# Mutating a nanobody against a hemerythrin domain protein

A phenylalanine on one of the target's helices was the landmark of this site, with the nanobody's CDR2 gathered around its ring. Aliphatic side chains lay beside it, and acidic residues and lysines bordered the patch. The target was a hemerythrin domain-containing protein from Burkholderiales, possibly a single domain of the full protein. None of the binders was made or tested, and all structures and binding effects were computed.

Target sequence: MKQQPAYEDAIDLLDADHKLVKKLFIDFGALVEDDAPPQFKQLVAAKICRELTIHAQVEEEIFYPAVREAIGDEALMDEAEAEHAQAKELIAKIEGMEADDEGFDDAVKSLGEMIDEHVHEEREQIFLKAKYADLDLRGMVPDLVARKKALQPGKPAPSRAKKTTRASAKKEHA

Starting nanobody (VHH) sequence: DVQLQASGGGSVQAGGSLRLSCVASQNLANMYYAGWYRQVPGSQRERVALIMDALISIAGSVEGRFTISRDNAKNSIYLQMNNLKPEDSAVYYCRASNEAYYWGQGTQVTVSS

In silico complex, binder last:
Amino acid sequence: MKQQPAYEDAIDLLDADHKLVKKLFIDFGALVEDDAPPQFKQLVAAKICRELTIHAQVEEEIFYPAVREAIGDEALMDEAEAEHAQAKELIAKIEGMEADDEGFDDAVKSLGEMIDEHVHEEREQIFLKAKYADLDLRGMVPDLVARKKALQPGKPAPSRAKKTTRASAKKEHA
Amino acid sequence: DVQLQASGGGSVQAGGSLRLSCVASQNLANMYYAGWYRQVPGSQRERVALIMDALISIAGSVEGRFTISRDNAKNSIYLQMNNLKPEDSAVYYCRASNEAYYWGQGTQVTVSS
């Protein structure tokens, strides 16, 4: 494992997520244009939804609370979380569909448009204000990396595909 | 941006084999899917094979004869073409999408009877 930092600061880390997701939406559009087999579209859409879910979660758990405290703009942060809620509703819809269902492609396209607008506003308002606030953006990176890693299905074995089921079982147990 | 360069075409007699290579200008591991396409003059481009992670799709017209593979360490995508037929003659292109619409330059495959 390298000893170099993977990201300069929290914004660099979050922006890398934005770039990855943008690439995935481009890949999805290309698959639609090519009339690719549904399994390919399903896989790309699933990865989009998973990446966005993890991204929103680390933002809401770690980044947004710190930024909210540092910049004192409750309305801006409330709007960002409302946009996340809207995205999560569309993600849930897509995750409940099969790629050959009527409307699947349109739902993913709508998510892409929603995310493009959200990312644009986030970069222009939240990231900009966070850069000039008294906030240790570099110091946030270890917590963000650790949380993203904990939420990724790649660390657990195949049972991670049932993470929602395991979380429900834990809640039942508790 | 990613540029993909296809090579390995040539002339071969029917029943022969060719292996096409496509080298990416950037780290292929960042490309989510890749594929091989072919086109004869005057026809639309036809998808021959796709690869994305563990998923592989091969067009029915070449199923059992062509295989696709990826070597991320060499930034390369391969098309192994076996038991070639004259109707496989075409310009073959590779594509990978990490930004829209990057095509490699084509490589000509000519199969003589």
């Amino acid at each position: 494992m390298k000893q170099q930092p993977a990201y300069e600061d929290a914004i660099d880390l979050l922006d890398a997520d934005h770039k990855l997701v943008k690439k995935l939406f481009i890949d999805f559009g290309a698959l639609v244009e090519d009339d690719a087999p549904p399994q390919f579209k399903q896989l790309v859409a699933a990865k989009i939804c998973r990446e966005l879910t993890i991204h929103a979660q680390v933002e809401e758990e770690i980044f947004y609370p710190a930024v909210r405290e540092a910049i004192g703009d409750e309305a801006l942060m409330d709007e960002a979380e409302a946009e996340h809620a809207q995205a999560k509703e569309l993600i849930a819809k897509i995750e409940g569909m099969e790629a050959d269902d009527e409307g699947f492609d349109d739902a993913v396209k709508s998510l892409g448009e929603m995310i493009d607008e959200h990312v644009h506003e986030e970069r222009e308002q939240i990231f900009l204000k966070a850069k000039y606030a008294d906030l240790d953006l570099r110091g946030m990176v270890p917590d963000l990396v650790a949380r993203k890693k904990a939420l990724q299905p790649g660390k657990p074995a195949p049972s991670r595909a049932k993470k929602t089921t395991r979380a429900s079982a834990k809640k039942e147990h508790a | 941006d990613v540029q993909l360069q296809a090579s390995g075409g040539g002339s071969v007699q029917a029943g022969g084999s060719l292996r096409l290579s496509c080298v990416a200008s950037q780290n292929l591991a960042n490309m989510y899917y890749a594929g091989w396409y072919r086109q004869v003059p005057g026809s639309q481009r036809e998808r021959v094979a796709l690869i994305m992670d563990a998923l592989i799709s091969i067009a029915g017209s070449v199923e059992g004869r062509f295989t696709i593979s990826r070597d991320n360490a060499k930034n390369s995508i391969y098309l192994q073409m076996n038991n070639l037929k004259p109707e496989d003659s075409a310009v073959y292109y590779c594509r990978a999408s990490n930004e829209a619409y990057y095509w490699g330059q084509g490589t000509q495959v000519t199969v003589s009877s």

Residues were numbered sequentially along each chain, without an antibody numbering scheme. In the starting model, binder L50, M52, L55 and S57 surrounded that phenylalanine, target F40. Binder Y37 and R47 in the framework and R95 in CDR3 made polar contacts with the loop carrying target D34. In CDR1, binder Y32 lay against target L24 and K47, and binder Y33 against target D27, A30 and L31. Each trial was built on the running best and compared with it.

Trial 1. M52A, in CDR2, was predicted to leave binding about the same. The methionine had reached target F40, L43 and V44, whereas alanine touched only F40. Binder Y32 picked up a contact with target L43, which may have offset the loss. The starting design remained the running best.

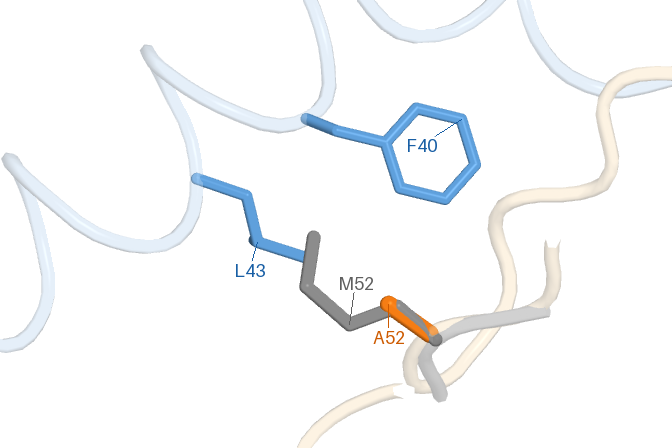
M52A beside target F40 and L43, with the old binder laid onto the new pose, the old side chain in gray, the new one in orange and target residues in blue. Each close-up shows one of several predicted models, with close polar atoms joined by dashes; the text goes by what most predictions agree on, which may be fewer bonds.

Trial 2. The CDR3 mutations S97Q and A100R were together expected to neither help nor hurt. Serine had rested against target D27; glutamine hydrogen-bonded to it and reached A30. Alanine had only grazed target I26, and arginine found no lasting partner. Elsewhere, binder Y101 engaged target A30 and binder Y32 traded target K47 for D27, while binder Y33 and Y37 lost packing against target D27 and D34, respectively. The gains and losses may have cancelled, and neither mutation was kept.

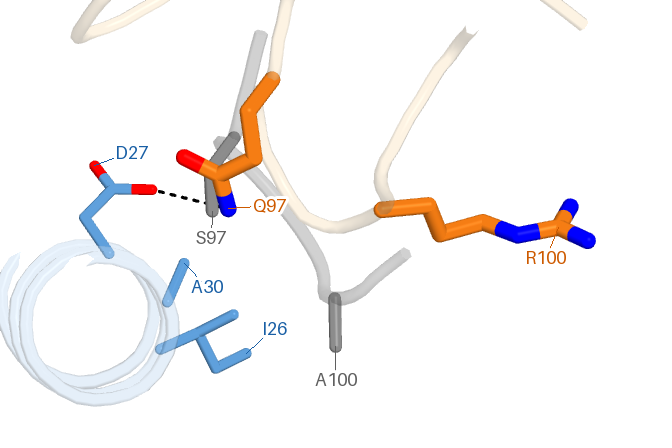
S97Q and A100R with target I26, D27 and A30.

Trial 3. Y32L, in CDR1, was predicted to strengthen binding. Tyrosine had lain against target L24 and K47. Leucine kept K47 and exchanged L24 for D27 and V44, while binder Y101 came to rest on target A30. A smaller aliphatic side chain plausibly fitted this helical surface more easily than the long aromatic one. The design became the running best.

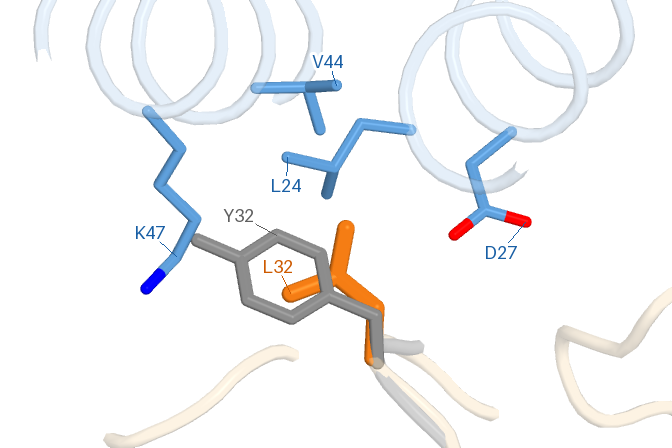
Y32L among target L24, D27, V44 and K47, with the old binder laid onto the new pose.

Trial 4. Y33F in CDR1 and E99Y in CDR3, made together, were expected to help. Phenylalanine sat against target D27 and L31 as tyrosine had, and position 99 made no stable contact before or after, so the contacts did not explain the gain. Losing a hydroxyl beside a leucine, or a negative charge near a site rich in acids, could each have mattered, but this trial could not separate them. Both mutations were carried forward.

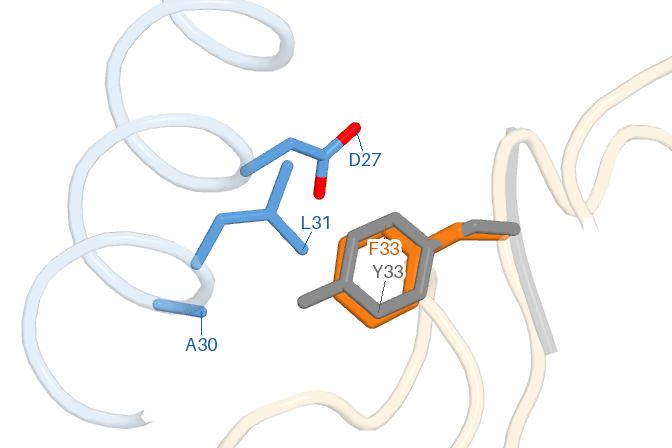
Y33F with target D27, A30 and L31.

Trial 5. M52A, now on the design carrying L32, F33 and Y99, made little difference to predicted binding. Shortening the side chain again gave up target L43 and V44 and preserved F40. Binder F33 reached target V44 and binder Y101 reached I26, while binder L32 lost target D27. As in trial 1, another residue appeared to cover part of the vacated surface. The running best kept its methionine.

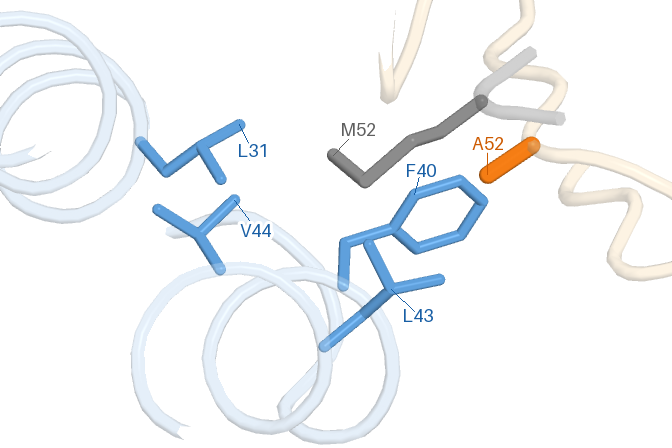
M52A with target L31, F40, L43 and V44.

Trial 6. With L32G, which removed this CDR1 side chain altogether, binding was predicted to strengthen. Leucine had touched target D27, V44 and K47, whereas glycine only brushed K23 and D27. The gains came elsewhere: binder M52 reached target K47, binder D53 settled against target L43, and binder S97 hydrogen-bonded to target K23. The progression from tyrosine to leucine to glycine suggested that less bulk here let other residues seat better, although glycine's backbone freedom could also have contributed. This became the running best.

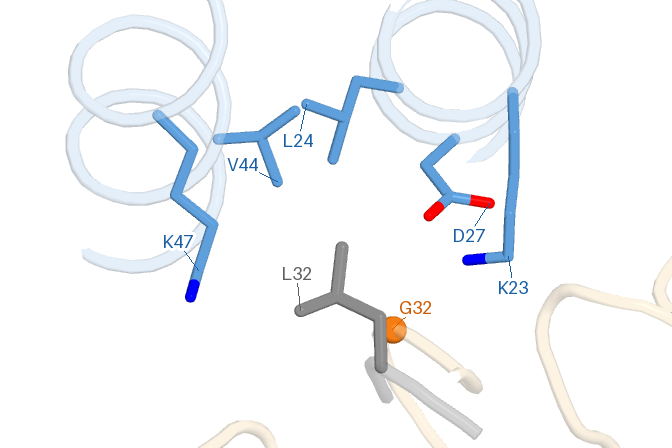
L32G with target K23, L24, D27, V44 and K47.

Trial 7. S57H, in CDR2, was expected to have no appreciable effect. Histidine kept the serine's contact with target F40 and added the loop residue P37. The position seemed to have room for a ring, but the extra contact brought no evident benefit, and the mutation was not kept.

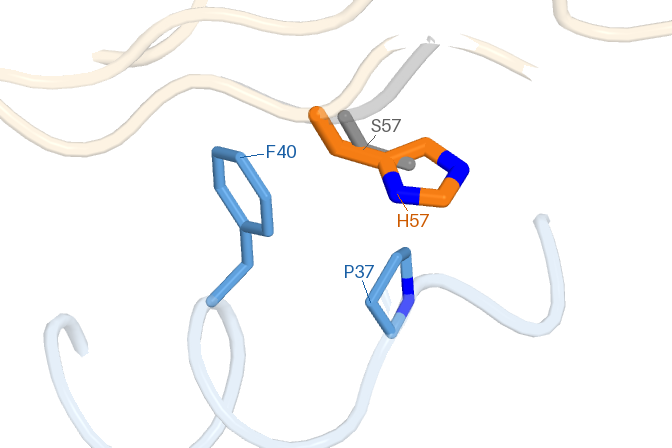
S57H beside target P37 and F40.

Trial 8. N30D in CDR1, paired with M52A in CDR2, was predicted to weaken binding greatly. Binder N30 had made a backbone hydrogen bond to target K23, and aspartate held no steady contact. Alanine at 52 retained target F40 but surrendered L43, V44 and K47, and the bond from binder S97 to target K23 also disappeared. This time no neighbor took over the methionine's surface. Since the two mutations came together, the loss could not be assigned to either, and both were dropped.

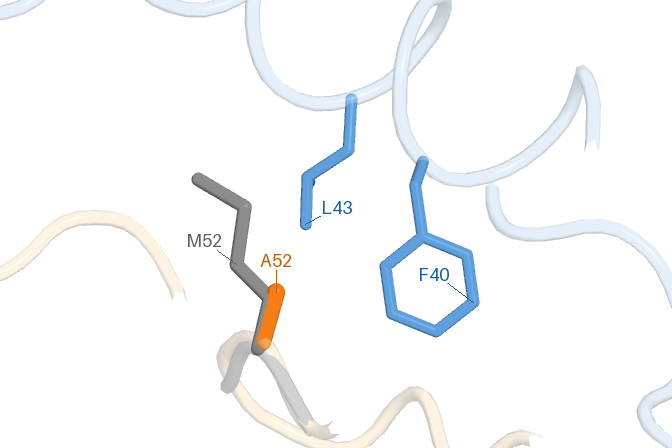
M52A near target F40 and L43, with the old binder laid onto the new pose.

Trial 9. F33Y, restoring the original CDR1 tyrosine, was expected to hurt. Phenylalanine had covered target D27, A30 and L31. Tyrosine kept A30 and L31 but lost D27, and binder S97 no longer bonded to target K23. The added hydroxyl may have been awkward to accommodate on this partly nonpolar patch. The result suggested that Y33F had contributed in trial 4, although the background had since changed and E99Y had not been tried alone. F33 stayed.

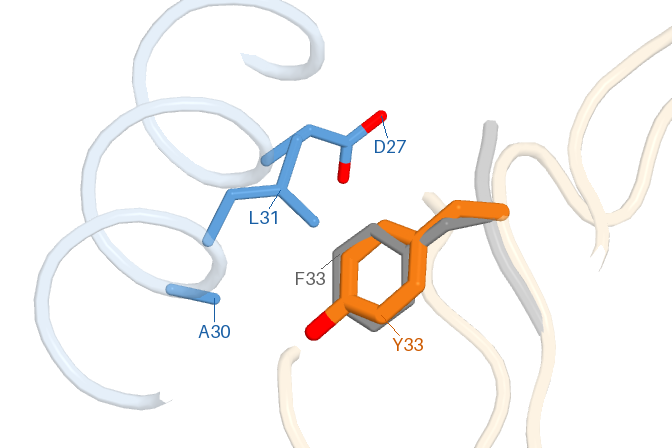
F33Y with target D27, A30 and L31, the old binder laid onto the new pose.

Trial 10. For L50Y, in CDR2, the prediction was much weaker binding. Leucine had touched only target F40, while tyrosine also spread over L31, A36 and P37 and hydrogen-bonded to D34. Binder R47, Y99 and Y101 gained contacts too. However, binder R47 lost its salt bridge with target D34, and binder S97 its bond to target K23. The ring probably disturbed the polar arrangement around the target loop, at a cost the new contacts did not repay. Leucine was retained.

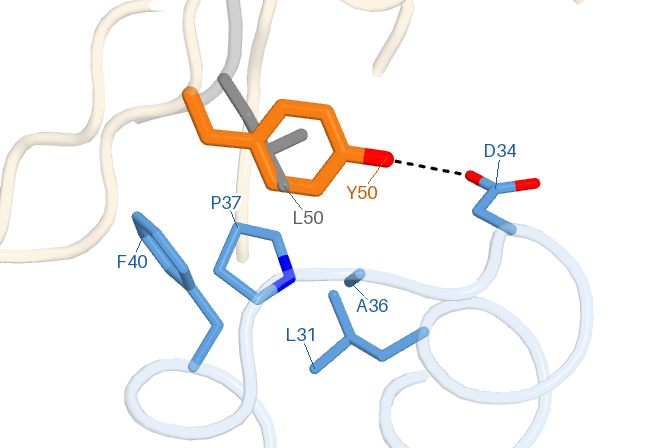
L50Y among target L31, D34, A36, P37 and F40.

Trial 11. N30D, this time alone, left predicted binding essentially unchanged. The backbone hydrogen bond to target K23 gave way to a glancing contact, so that bond seemed dispensable. The large loss in trial 8 therefore pointed to M52A, or to the combination. One reading was that the methionine mattered more once position 32 was glycine, but M52A was not isolated on that background. The running best kept N30.

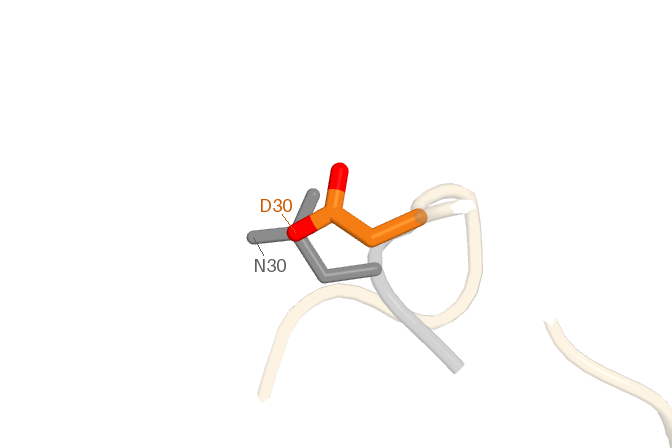
N30D, with no target residue close enough to be drawn.

Trial 12. L55G, in CDR2, was expected to hurt badly. Leucine had lain across target Q39, F40 and L43, and glycine scarcely reached F40. The loss spread to its neighbors: binder M52 lost target L43 and K47, and binder D53 lost L43. Unlike the leucine at 32, this one appeared both to cover nonpolar surface and to hold its loop in place. The mutation was discarded.

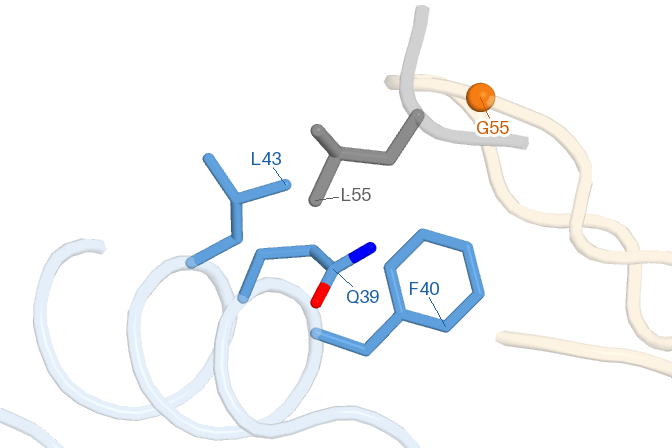
L55G with target Q39, F40 and L43.

Trial 13. D53L, also in CDR2, was predicted to weaken binding sharply. Aspartate had rested on target L43 and formed a salt bridge with K47, and leucine preserved only the L43 contact. Binder M52 also lost target K47, and binder S97 lost K23. A hydrophobic side chain apparently could not stand in for the charge pair, even beside a target leucine. The running best was unchanged.

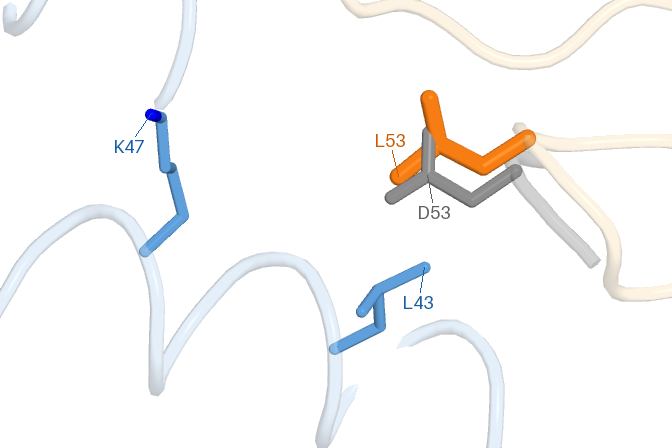
D53L beside target L43 and K47.

Trial 14. D53N, which exchanged the acid for a neutral amide of similar size, was expected to hurt. The salt bridge with target K47 vanished, and asparagine only skimmed L43. Binder M52 and S97 again lost their target lysines, although binder Y101 gained packing against target E33. With shape nearly conserved, the missing charge was the likeliest cause. Aspartate stayed.

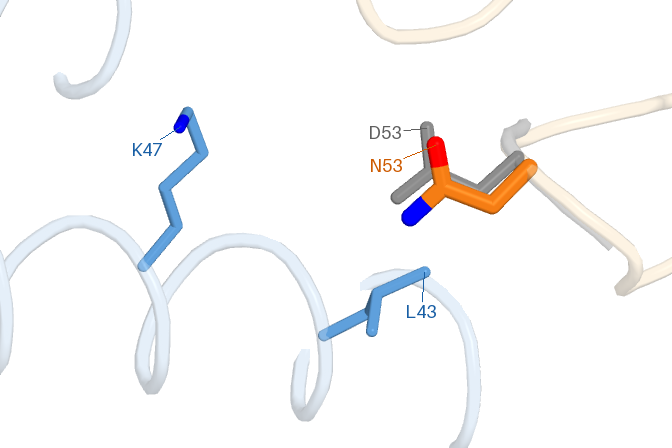
D53N beside target L43 and K47.

Trial 15. L50W placed the largest aromatic side chain in CDR2 and was predicted to weaken binding severely. Beyond the leucine's contact with target F40, tryptophan touched L31, D34, A36 and P37. Binder R47 gained target P37 but lost both its salt bridge with D34 and its hydrogen bond to that residue's backbone. Both rings tried at position 50 had thus broken the same salt bridge, which supported crowding as the explanation. The mutation was not carried forward.

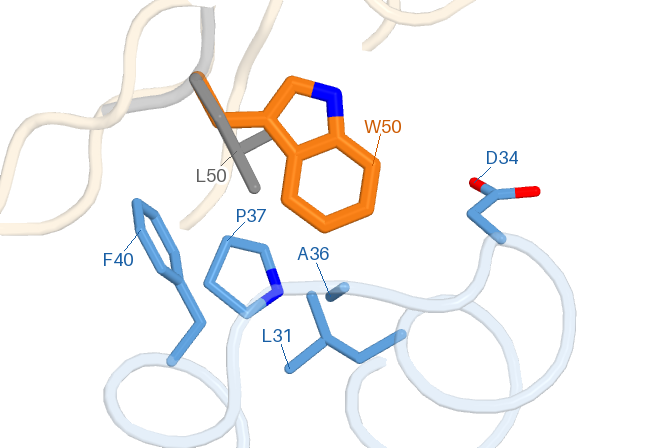
L50W among target L31, D34, A36, P37 and F40.

Trial 16. Trimming the CDR2 aspartate with D53A was expected to hurt. Alanine kept neither the packing against target L43 nor the salt bridge with K47. Binder Y101 reached target I26, but binder M52 lost target K47 and binder S97 lost K23. Large, matched and small neutral replacements had all fared worse, consistent with a need for the negative charge. The contacts did not show why leucine cost the most. D53 was kept.

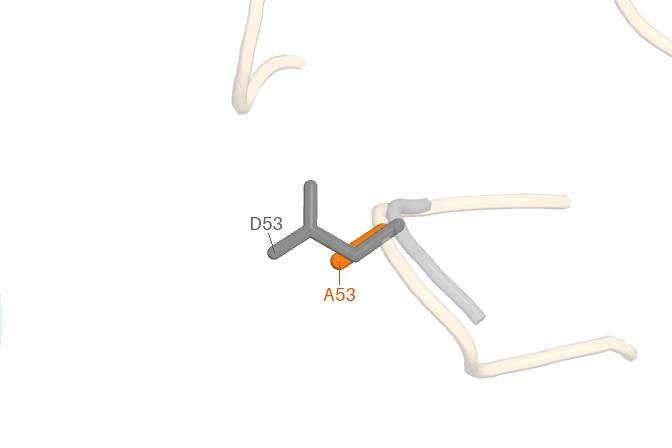
D53A, with the old binder laid onto the new pose and no target residue near enough to be drawn.

The best design overall was the one from trial 6, which differed from the start by Y32G, Y33F and E99Y. It was predicted to bind far better than the starting nanobody, and its interface was modelled with confidence.

Final sequence: DVQLQASGGGSVQAGGSLRLSCVASQNLANMGFAGWYRQVPGSQRERVALIMDALISIAGSVEGRFTISRDNAKNSIYLQMNNLKPEDSAVYYCRASNYAYYWGQGTQVTVSS

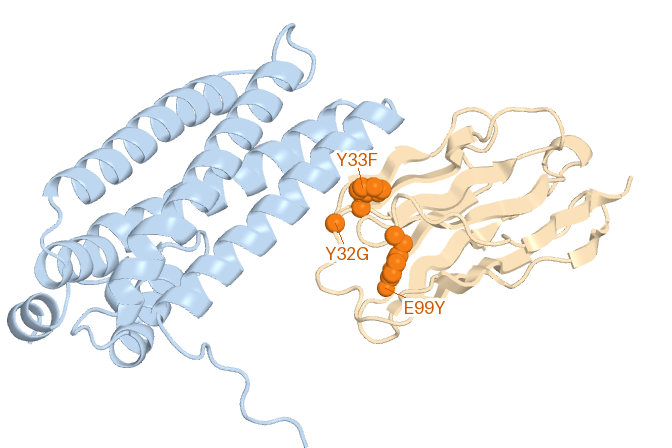
The whole final complex, with the target in pale blue, the binder in pale orange and the side chains that differ from the start as orange spheres.

The predictions favored a binder that covered target F40, L43 and V44 with aliphatic CDR2 side chains: leucine at 50, methionine at 52 and leucine at 55. Alanine at 52 was tolerated in earlier designs but looked risky alongside G32. In CDR1, they favored glycine at 32 and a phenylalanine at 33 lying against target D27, A30 and L31.

Around that core, the favored design paired charges. Binder D53 met target K47, and binder R47 and R95 formed salt bridges with target D34, supported by a hydrogen bond from binder Y37. Binder S97 and Y101 added hydrogen bonds to target K23 and E33, respectively. Binder positions 30 and 57 tolerated the single mutations tried, and the contribution of Y99 remained unresolved. The predictions argued against large aromatic rings at 50, glycine at 55, neutral residues at 53, a ring hydroxyl at 33 and bulk at 32.